Antibody replacements against a Bacillaceae SRPBCC family protein

The target, an SRPBCC family protein from Bacillaceae (possibly one domain of it): MIEIKNSVIIHSNKDQVFNYLCDFENFPYWNYSVSKVEKLNKTNNNGYELYGIYRNSSGPRYEEGFIKNLKRGERIVFTINGGWFPYEVEYNLSGKENKIELTNLARLYPNLIKYVPLLLAKNQLKRAVGQNLNVLKETLEQA

The starting antibody Fv, numbered sequentially along each chain: VH: QVQLVQSGAELKKPGASVKLSCKASGYTSTKLTSSWVKQATGQGLEWIGEILLFRGVTYYNEKFKGRATLTADKSTSTAYMELRSLRSEDSAVYFCARLDDDTEDTIWGTGTTVTVSS VL: DIQMTQSPSSLSASVGDRVTITCKASDHLVFGLAWYQQKPGQAPRLLISGFGGLGTGVPSRFSGSGTGKDYTLTISSLQPEDFATYYCQQYMSIPDTFGGGTKVEIK

This is the structural model for those sequences.
């Protein structure tokens, strides 16, 4: 397992930040490599609605995933049965009105073949996620 | 184990269309991308595009957008490439390739020769 | 588009030589740079996957290395069956692009 953490301060309403994040179909608007996210109108074995994720730049062309709202307003987990490797992205929201700390914690579960290349790319992945969080911040602060 | 069987050689006149096929045998993966690659005689490899076999989503090299159409029949594990408005520079060997994103195994077909002559 | 600049375009080597072939990407790749071998009249064969693993049935004398923009295929001890043309491919970003190829010839 490889773990990557990023944080950003968002000057916006906590509920607004949470509601924007939990709509998986918003991801193309702030994630550089994601071109589309769509509901698949089916569920996994645990009853979570499945989404298809499409890319046109960095990453696999197609992945499937689902969302858990582990604590409404505060914690969301995206579980991705990814095209190259499984991963989870956990978002935590904390802080006061108009000063929300958003933490992104990515957990990557590569097989043995993919582990070393992914570890060598860790800093590049951290920077890419950080850039995406900055776009998210700008998007939400302009609303 | 997995073999890609490509359709036979094609002789075409300028302005015609050609539709090439690529069928997998022994296929077991559910996450497939079927790619098409051009190689003119004595030249390198040029990516035409790909289709996500079970989702039907296509991606094209801009050079071929508007002339190439990728389709698939997932019930027969067959991918198709149609190339329209053929010109002499379209004479090449056309390979199909299947990439499994989970295993990163890439299997190539033996190629289909397309000849475009007046 | 990410261009792949492959060098050298050709080389001559003897059996037993250590051979290196390079590909330079015009932008950073995270993953998805593969290496292929192609003999005349044949389809390409996967040598090194996009994460650096050996393809099925590929001898351990082949290895891939590199990060970001600079990637290298190494043949540690050239064998008679290794005389072929070699290509890199990036499939990280659309459109997929290939290097121009490296023809390895017997000296």
């Amino acid at each position: 397992m490889i773990e990557i953490k990023n944080s950003v301060i968002i000057h916006s309403n906590k509920d607004q930040v949470f509601n924007y994040l939990c709509d998986f179909e918003n991801f193309p608007y702030w994630n550089y490599s994601v071109s589309k996210v769509e509901k698949l109108n089916k569920t996994n074995n645990n009853g979570y609605e499945l989404y298809g994720i499409y890319r046109n730049s960095s990453g696999p062309r197609y992945e499937e995933g689902f969302i858990k709202n582990l604590k409404r307003g505060e914690r969301i987990v995206f579980t991705i049965n990814g095209g190259w490797f499984p991963y989870e992205v956990e978002y935590n929201l904390s802080g006061k009105e108009n000063k929300i700390e958003l933490t992104n914690l990515a957990r990557l579960y590569p097989n043995l073949i993919k582990y070393v290349p992914l570890l060598l790319a860790k800093n590049q992945l951290k920077r890419a996620v950080g850039q995406n969080l900055n776009v998210l911040k700008e998007t939400l602060e302009q609303a | 184990q997995v073999q890609l069987v490509q359709s036979g050689a094609e002789l075409k006149k300028p302005g015609a269309s050609v539709k090439l096929s690529c069928k997998a045998s022994g296929y077991t993966s559910t996450k497939l991308t079927s790619s098409w690659v051009k190689q003119a005689t004595g030249q390198g490899l040029e990516w035409i595009g790909e289709i996500l076999l079970f989702r039907g989503v296509t991606y094209y090299n801009e050079k071929f957008k508007g002339r190439a159409t990728l389709t698939a029949d997932k019930s027969t594990s067959t991918a198709y490439m149609e190339l329209r408005s053929l010109r002499s520079e379209d004479s090449a060997v056309y390979f199909c390739a299947r990439l499994d994103d989970d295993t990163e195994d890439t299997i190539w077909g033996t190629g289909t020769t397309v000849t475009v002559s007046s | 588009d990410i261009q792949m600049t492959q060098s050298p375009s050709s080389l001559s080597a003897s059996v037993g030589d250590r051979v290196t072939i390079t590909c330079k990407a015009s932008d950073h790749l995270v993953f998805g740079l593969a290496w292929y071998q192609q003999k005349p009249g044949q389809a390409p064969r996967l040598l090194i996957s996009g994460f650096g693993g050996l393809g099925t049935g590929v001898p351990s004398r082949f290895s891939g290395s590199g990060t970001g923009k600079d990637y290298t295929l190494t043949i540690s001890s050239l064998q008679p069956e290794d005389f072929a043309t070699y290509y890199c491919q990036q499939y990280m970003s659309i459109p997929d692009t290939f290097g121009g190829g490296t023809k390895v010839e017997i000296k």

All structures here are computed, and so is every judgment that a replacement strengthens, weakens or preserves binding; nothing is measured.

Design 1. With the starting antibody as the reference, what does light M92K in CDR-L3 do?

Prediction: Binding is weaker. Light M92 lies against target S58 and W84, while lysine reaches only S58. Neighbouring light S93 also leaves target S57, and a new hydrogen bond from heavy R55 to target Y62 does not compensate. A charged tip probably suits the tryptophan's surroundings less well than nonpolar methionine. The reference stays.

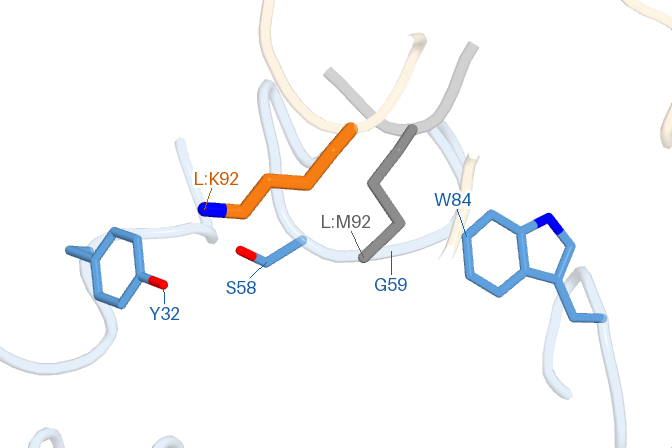
Light M92K near target S58 and W84, with the old side chain gray, the new one orange and target residues blue. Here and below, any dashes link polar atoms that lie close in one sampled model; the discussion ignores those that don't recur across predictions.

Design 2. How does the reference respond to light L29I together with light S93F?

Prediction: The loss is large, and the antibody cannot be placed reliably on the target. In the reference, light L29 in CDR-L1 only grazes target Q124, and light S93 rests on the target loop at S57. These modest contacts do not explain the result or single out either replacement. Neither is kept.

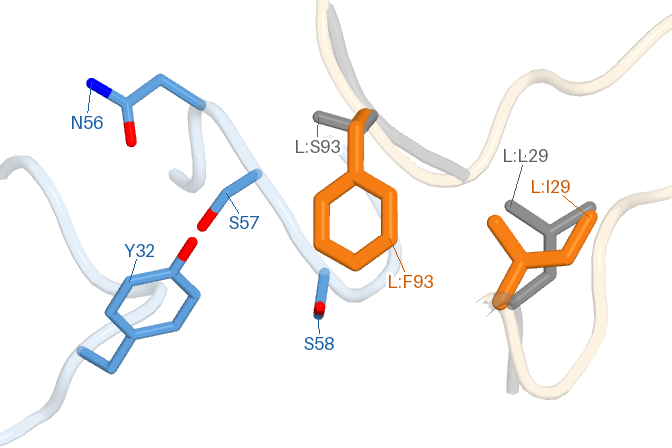
Light S93F and L29I, overlaid on the earlier pose, with target Y32, N56, S57 and S58.

Design 3. What follows from combining heavy L52I, heavy V57Y and light S93W?

Prediction: The modelled interface improves. In CDR-H2, heavy I52 covers target Y54 and Y62 as leucine did. Heavy V57 touched only target Y54, but the longer tyrosine also lies along target K36 and hydrogen-bonds to target S35. Light W93 keeps the contact with target S57. Elsewhere, heavy Y59 settles against target R55, and light V30 against target L118. The tyrosine's reach across the target strands is a plausible benefit, though the credit cannot be divided. All three replacements enter the new reference.

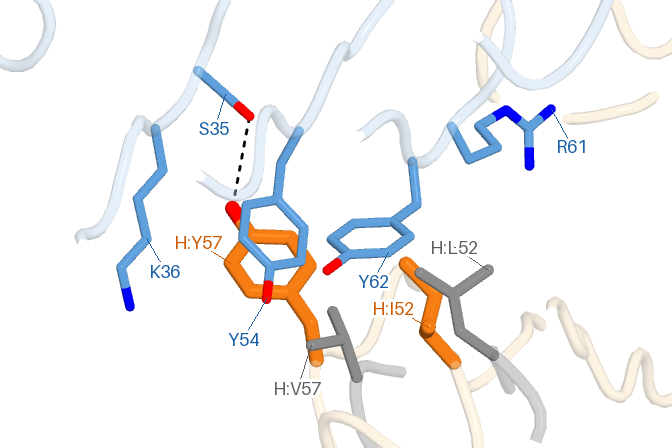
Heavy L52I and V57Y beside target S35, K36, Y54, R61 and Y62.

Design 4. What is the effect of light G53I in CDR-L2?

Prediction: The replacement is damaging. Glycine hardly meets the target helix at I113, whereas isoleucine presses against it. Light F51 gains contact with target P117, but light V30 loses target L118. The contacts do not readily explain the decline; perhaps the loop needs glycine's backbone freedom. Light G53 remains.

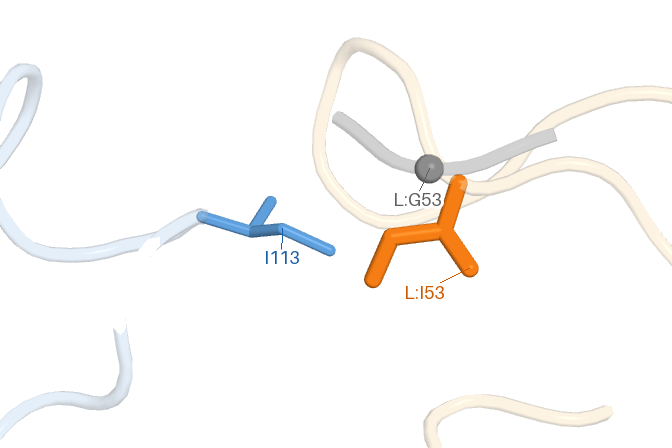
Light G53I next to target I113.

Design 5. How do heavy Y57H, light F31W and light I94Q fare together?

Prediction: Binding is much weaker, with no dependable model of the complex. In the reference, heavy Y57 spans target S35, K36 and Y54. Light F31 in CDR-L1 nestles among target W84, F85, K114, P117 and L118, and light I94 lies against target N56 and R61. A shorter ring, a larger ring and a polar amide could each disturb these fits. The reference is unchanged.

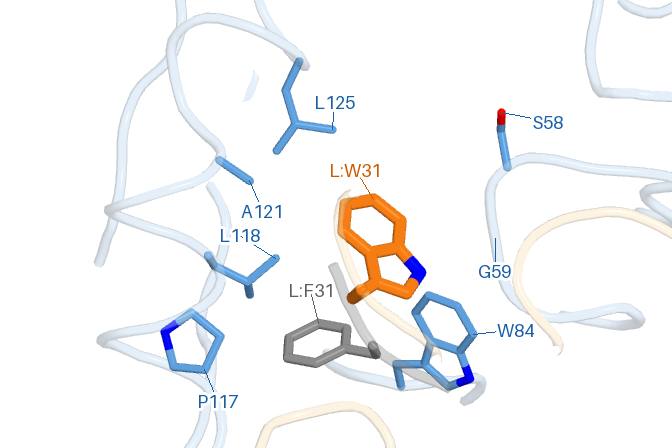
Light F31W among target residues including W84, P117, L118 and L125.

Design 6. What happens when CDR-H2 receives heavy R55K, Y57K and Y59R?

Prediction: The interface deteriorates sharply, and its arrangement becomes uncertain. Heavy R55 had a salt bridge to target E38, a hydrogen bond to target Y54 and packing against target Y54 and Y62. Heavy Y59 hydrogen-bonded to the backbone of target R55 and R61. The design removes both tyrosine rings and adds positive charge near target K36, R55 and R61, so lost packing and repulsion are both possible causes. It is set aside.

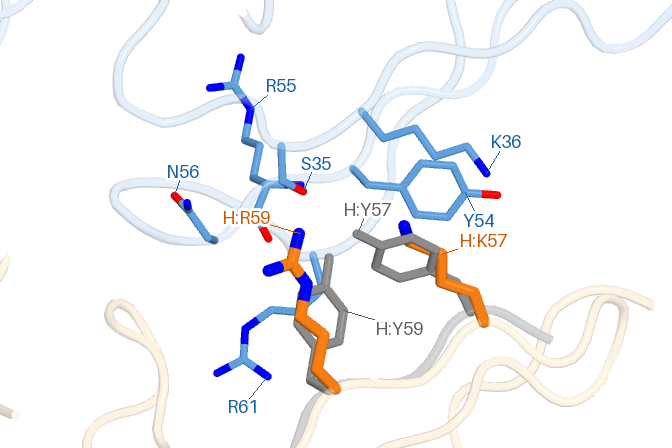
Heavy Y59R and Y57K, overlaid on the earlier pose, near target K36, Y54, R55 and R61.

Design 7. What does heavy Y59E with light F51V do?

Prediction: This is a large loss, leaving no trustworthy bound structure. Glutamate might seem suited to target R55 and R61, but heavy Y59 both lies against those residues and bonds to their backbone, which a shorter acid may not manage. Light F51 in CDR-L2 covers target W84 and K114, and valine offers far less surface. Either replacement could be responsible, and neither is retained.

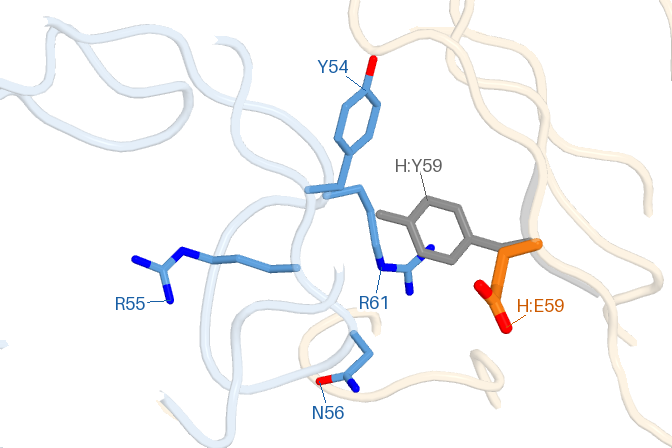
Heavy Y59E, overlaid on the earlier pose, with target Y54, R55, N56 and R61.

Design 8. How does the combination of heavy K31N, light F31I and light I94K compare with the reference?

Prediction: It is highly damaging, and no convincing complex emerges. Heavy K31 in CDR-H1 only brushes target N81 and G82, so the light replacements remove more contact. Isoleucine may underfill the space occupied by the ring of light F31, and light K94 would bring a positive charge close to target R61. The reference stands.

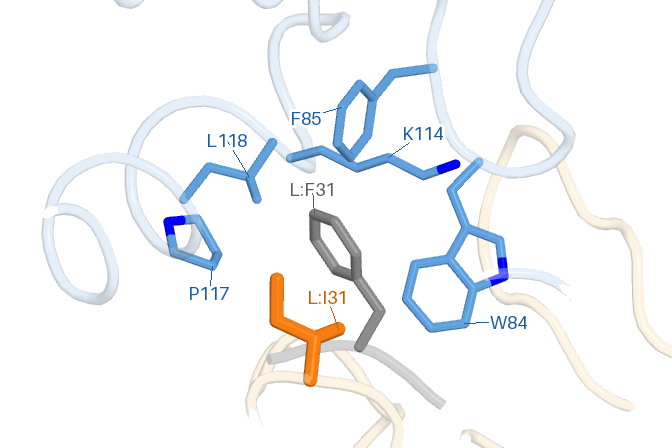
Light F31I with target W84, F85, K114, P117 and L118.

Design 9. What does light F31W do alone?

Prediction: Binding is much weaker. Tryptophan keeps target W84 and L118 and reaches target L125, but gives up target F85, K114 and P117. Light V30 also loses target L118, while heavy E104 gains contact with target K114. The larger ring seems unable to sit as phenylalanine does between the target's loop and helix. This replacement could by itself account for the loss in design 5. Light F31 stays.

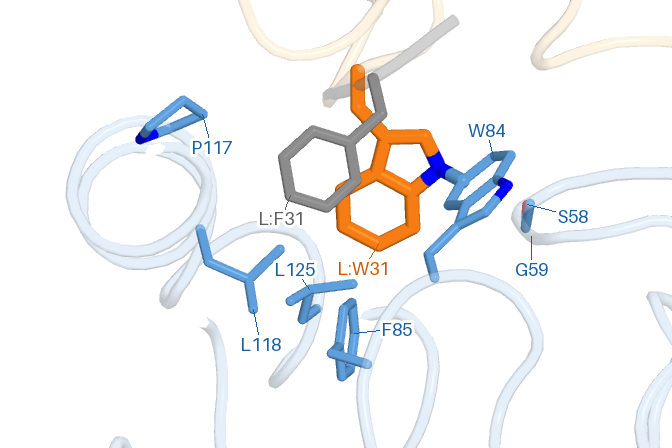
Light F31W beside target W84, F85, P117, L118 and L125.

Design 10. What comes of heavy Y57L, light F31I and light Y91P?

Prediction: The interface deteriorates greatly, with no reliable placement of the antibody. Leucine lacks the hydroxyl that links heavy Y57 to target S35, and isoleucine again removes the ring of light F31. Light Y91 in CDR-L3 hydrogen-bonds to target R61 through its backbone, which proline could distort. The effects cannot be separated, and nothing is carried forward.

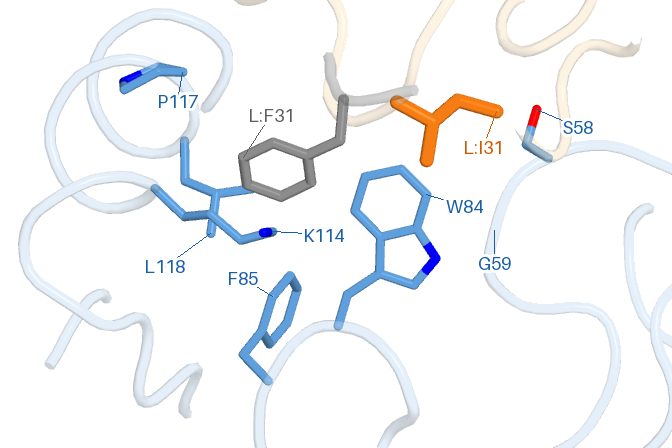
Light F31I among target residues including W84, F85, K114, P117 and L118.

Design 11. What is the result of light G52K with light I94V?

Prediction: There is a large loss, and the binding arrangement is unresolved. Light G52 skims target I113, so lysine would add bulk and positive charge near a helix that also carries target K114. Valine trims the side chain resting on target N56 and R61. This design alone cannot show which matters, and the reference holds.

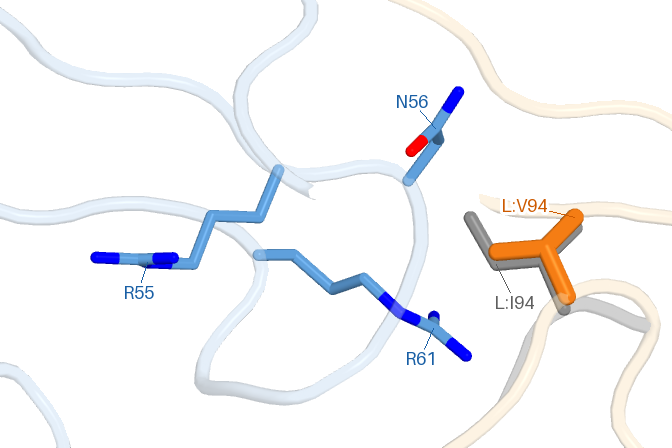
Light I94V near target R55, N56 and R61.

Design 12. What happens when light W93S is paired with light I94V?

Prediction: The gain is large. Light W93 lay against target S57, while the restored serine only grazes target N56, S57 and R61. Light V94 preserves isoleucine's contacts with target N56 and R61 and adds a backbone-to-backbone hydrogen bond with N56. Heavy D101 in CDR-H3 now meets target W84. Smaller side chains may let CDR-L3 sit closer to the target loop, though neither replacement is isolated. Valine's presence here casts suspicion on light G52K in design 11. Both replacements join the reference.

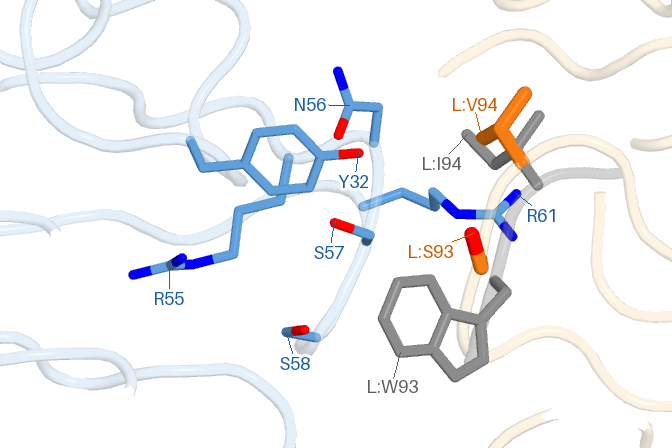
Light I94V and W93S along target R55, N56, S57, S58 and R61.

Design 13. How does light M92Y fare?

Prediction: It is advantageous. In the reference, light M92 touches target S58 and shares a backbone hydrogen bond with it. Tyrosine keeps both interactions, adds another hydrogen bond to target S58 and lies against target W84. New contacts also join light Y91 to target W84, light H28 to target Q124 and heavy I52 to target R61. Taken with design 1, this suggests that the position rewards an uncharged side chain able to cover the tryptophan. This design becomes the reference.

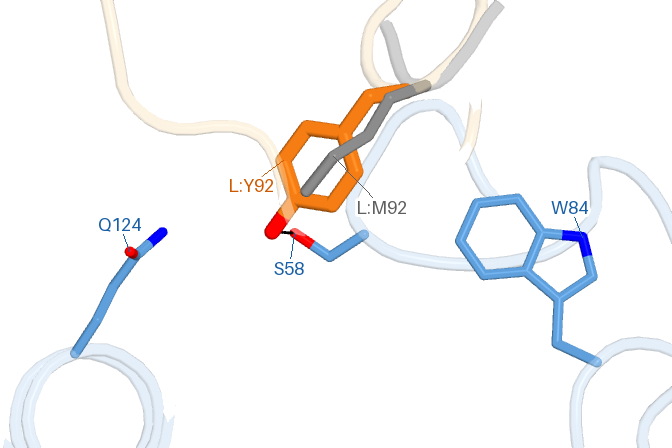
Light M92Y with target S58, W84 and Q124.

Design 14. What do heavy E104Q, light F51E and light V94T do together?

Prediction: Binding is far weaker, and no credible complex is obtained. Glutamine removes the charge behind the salt bridge from heavy E104 to target K114. Glutamate replaces the ring of light F51 on target W84 and K114, and threonine makes light position 94 more polar against target N56 and R61. Any of these could contribute. None is kept.

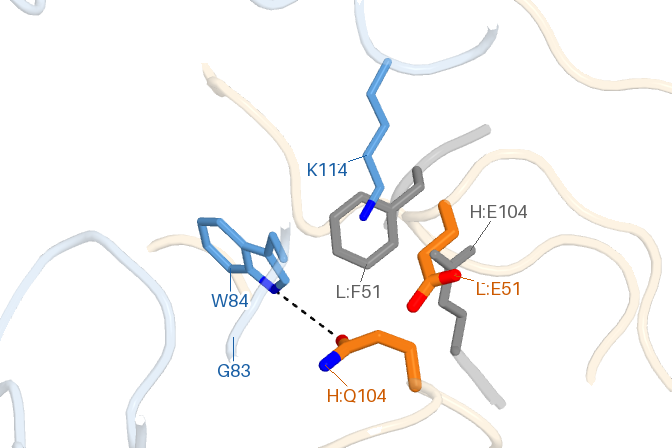
Light F51E and heavy E104Q near target G83, W84 and K114.

Design 15. What follows from heavy Y57V with light S93E?

Prediction: The pair brings a loss. Heavy Y57 rests on target K36 and Y54 in the reference, but valine reaches only Y54. Light E93 makes fuller contact with target S57 than serine does, without forming a salt bridge, and heavy D101 loses a hydrogen bond to target W84. The result fits a benefit from the tyrosine, but glutamate may share the blame. The reference is retained.

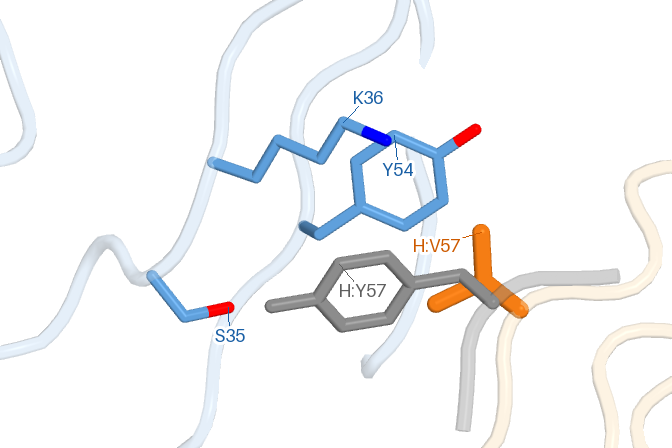
Heavy Y57V beside target S35, K36 and Y54.

Design 16. What is the effect of heavy D105M in CDR-H3?

Prediction: The replacement is tolerated, with binding about the same. Neither side chain touches the target consistently, which probably explains the indifference. Nearby heavy D101 loses its contact with target G83 and its hydrogen bond to target W84 at no evident cost. Heavy D105 stays.

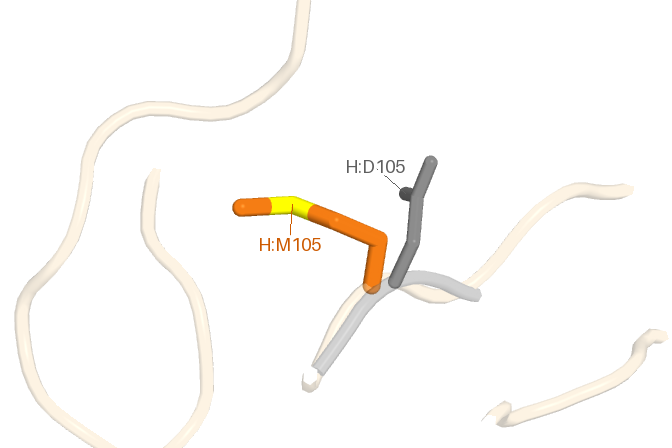
Heavy D105M, with no target residue close enough to be drawn.

The best overall is design 13, which carries heavy L52I and V57Y and light M92Y and I94V. Its modelled interface is well defined, and its predicted binding is much stronger than that of the starting antibody.

Its sequence: VH: QVQLVQSGAELKKPGASVKLSCKASGYTSTKLTSSWVKQATGQGLEWIGEIILFRGYTYYNEKFKGRATLTADKSTSTAYMELRSLRSEDSAVYFCARLDDDTEDTIWGTGTTVTVSS VL: DIQMTQSPSSLSASVGDRVTITCKASDHLVFGLAWYQQKPGQAPRLLISGFGGLGTGVPSRFSGSGTGKDYTLTISSLQPEDFATYYCQQYYSVPDTFGGGTKVEIK

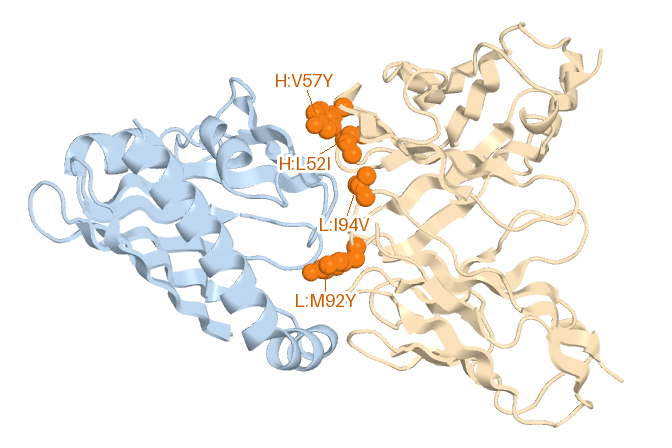
The whole final complex, with the target pale blue, the antibody pale orange and side chains that differ from the start as orange spheres.

What does this target want from a binder? Around target W84 and the neighbouring helix, the predictions favor well-fitted aromatic rings. The clearest single-replacement evidence supports phenylalanine over tryptophan at light 31 and tyrosine at light 92. Light F51 and Y91 also cover target W84, and heavy E104 pairs with target K114.

Along the target loop from N56 to R61, the predictions favor compact light S93 and V94, with CDR-L3 making backbone hydrogen bonds. Heavy E50 and light D96 form salt bridges with target R61, although neither was varied. On the target strands, the favored set is nonpolar heavy I52, heavy R55 opposite target E38, and tyrosines at heavy 57 and 59, with support only from combined replacements.

The predictions argue against lysine at light 92, isoleucine at light 53 and, less certainly, bulk at light 52, added positive charge near the target's basic residues, and removal of the interface's aromatic rings. They favor side chains that fit the available space, since a larger one can add a contact and still weaken predicted binding.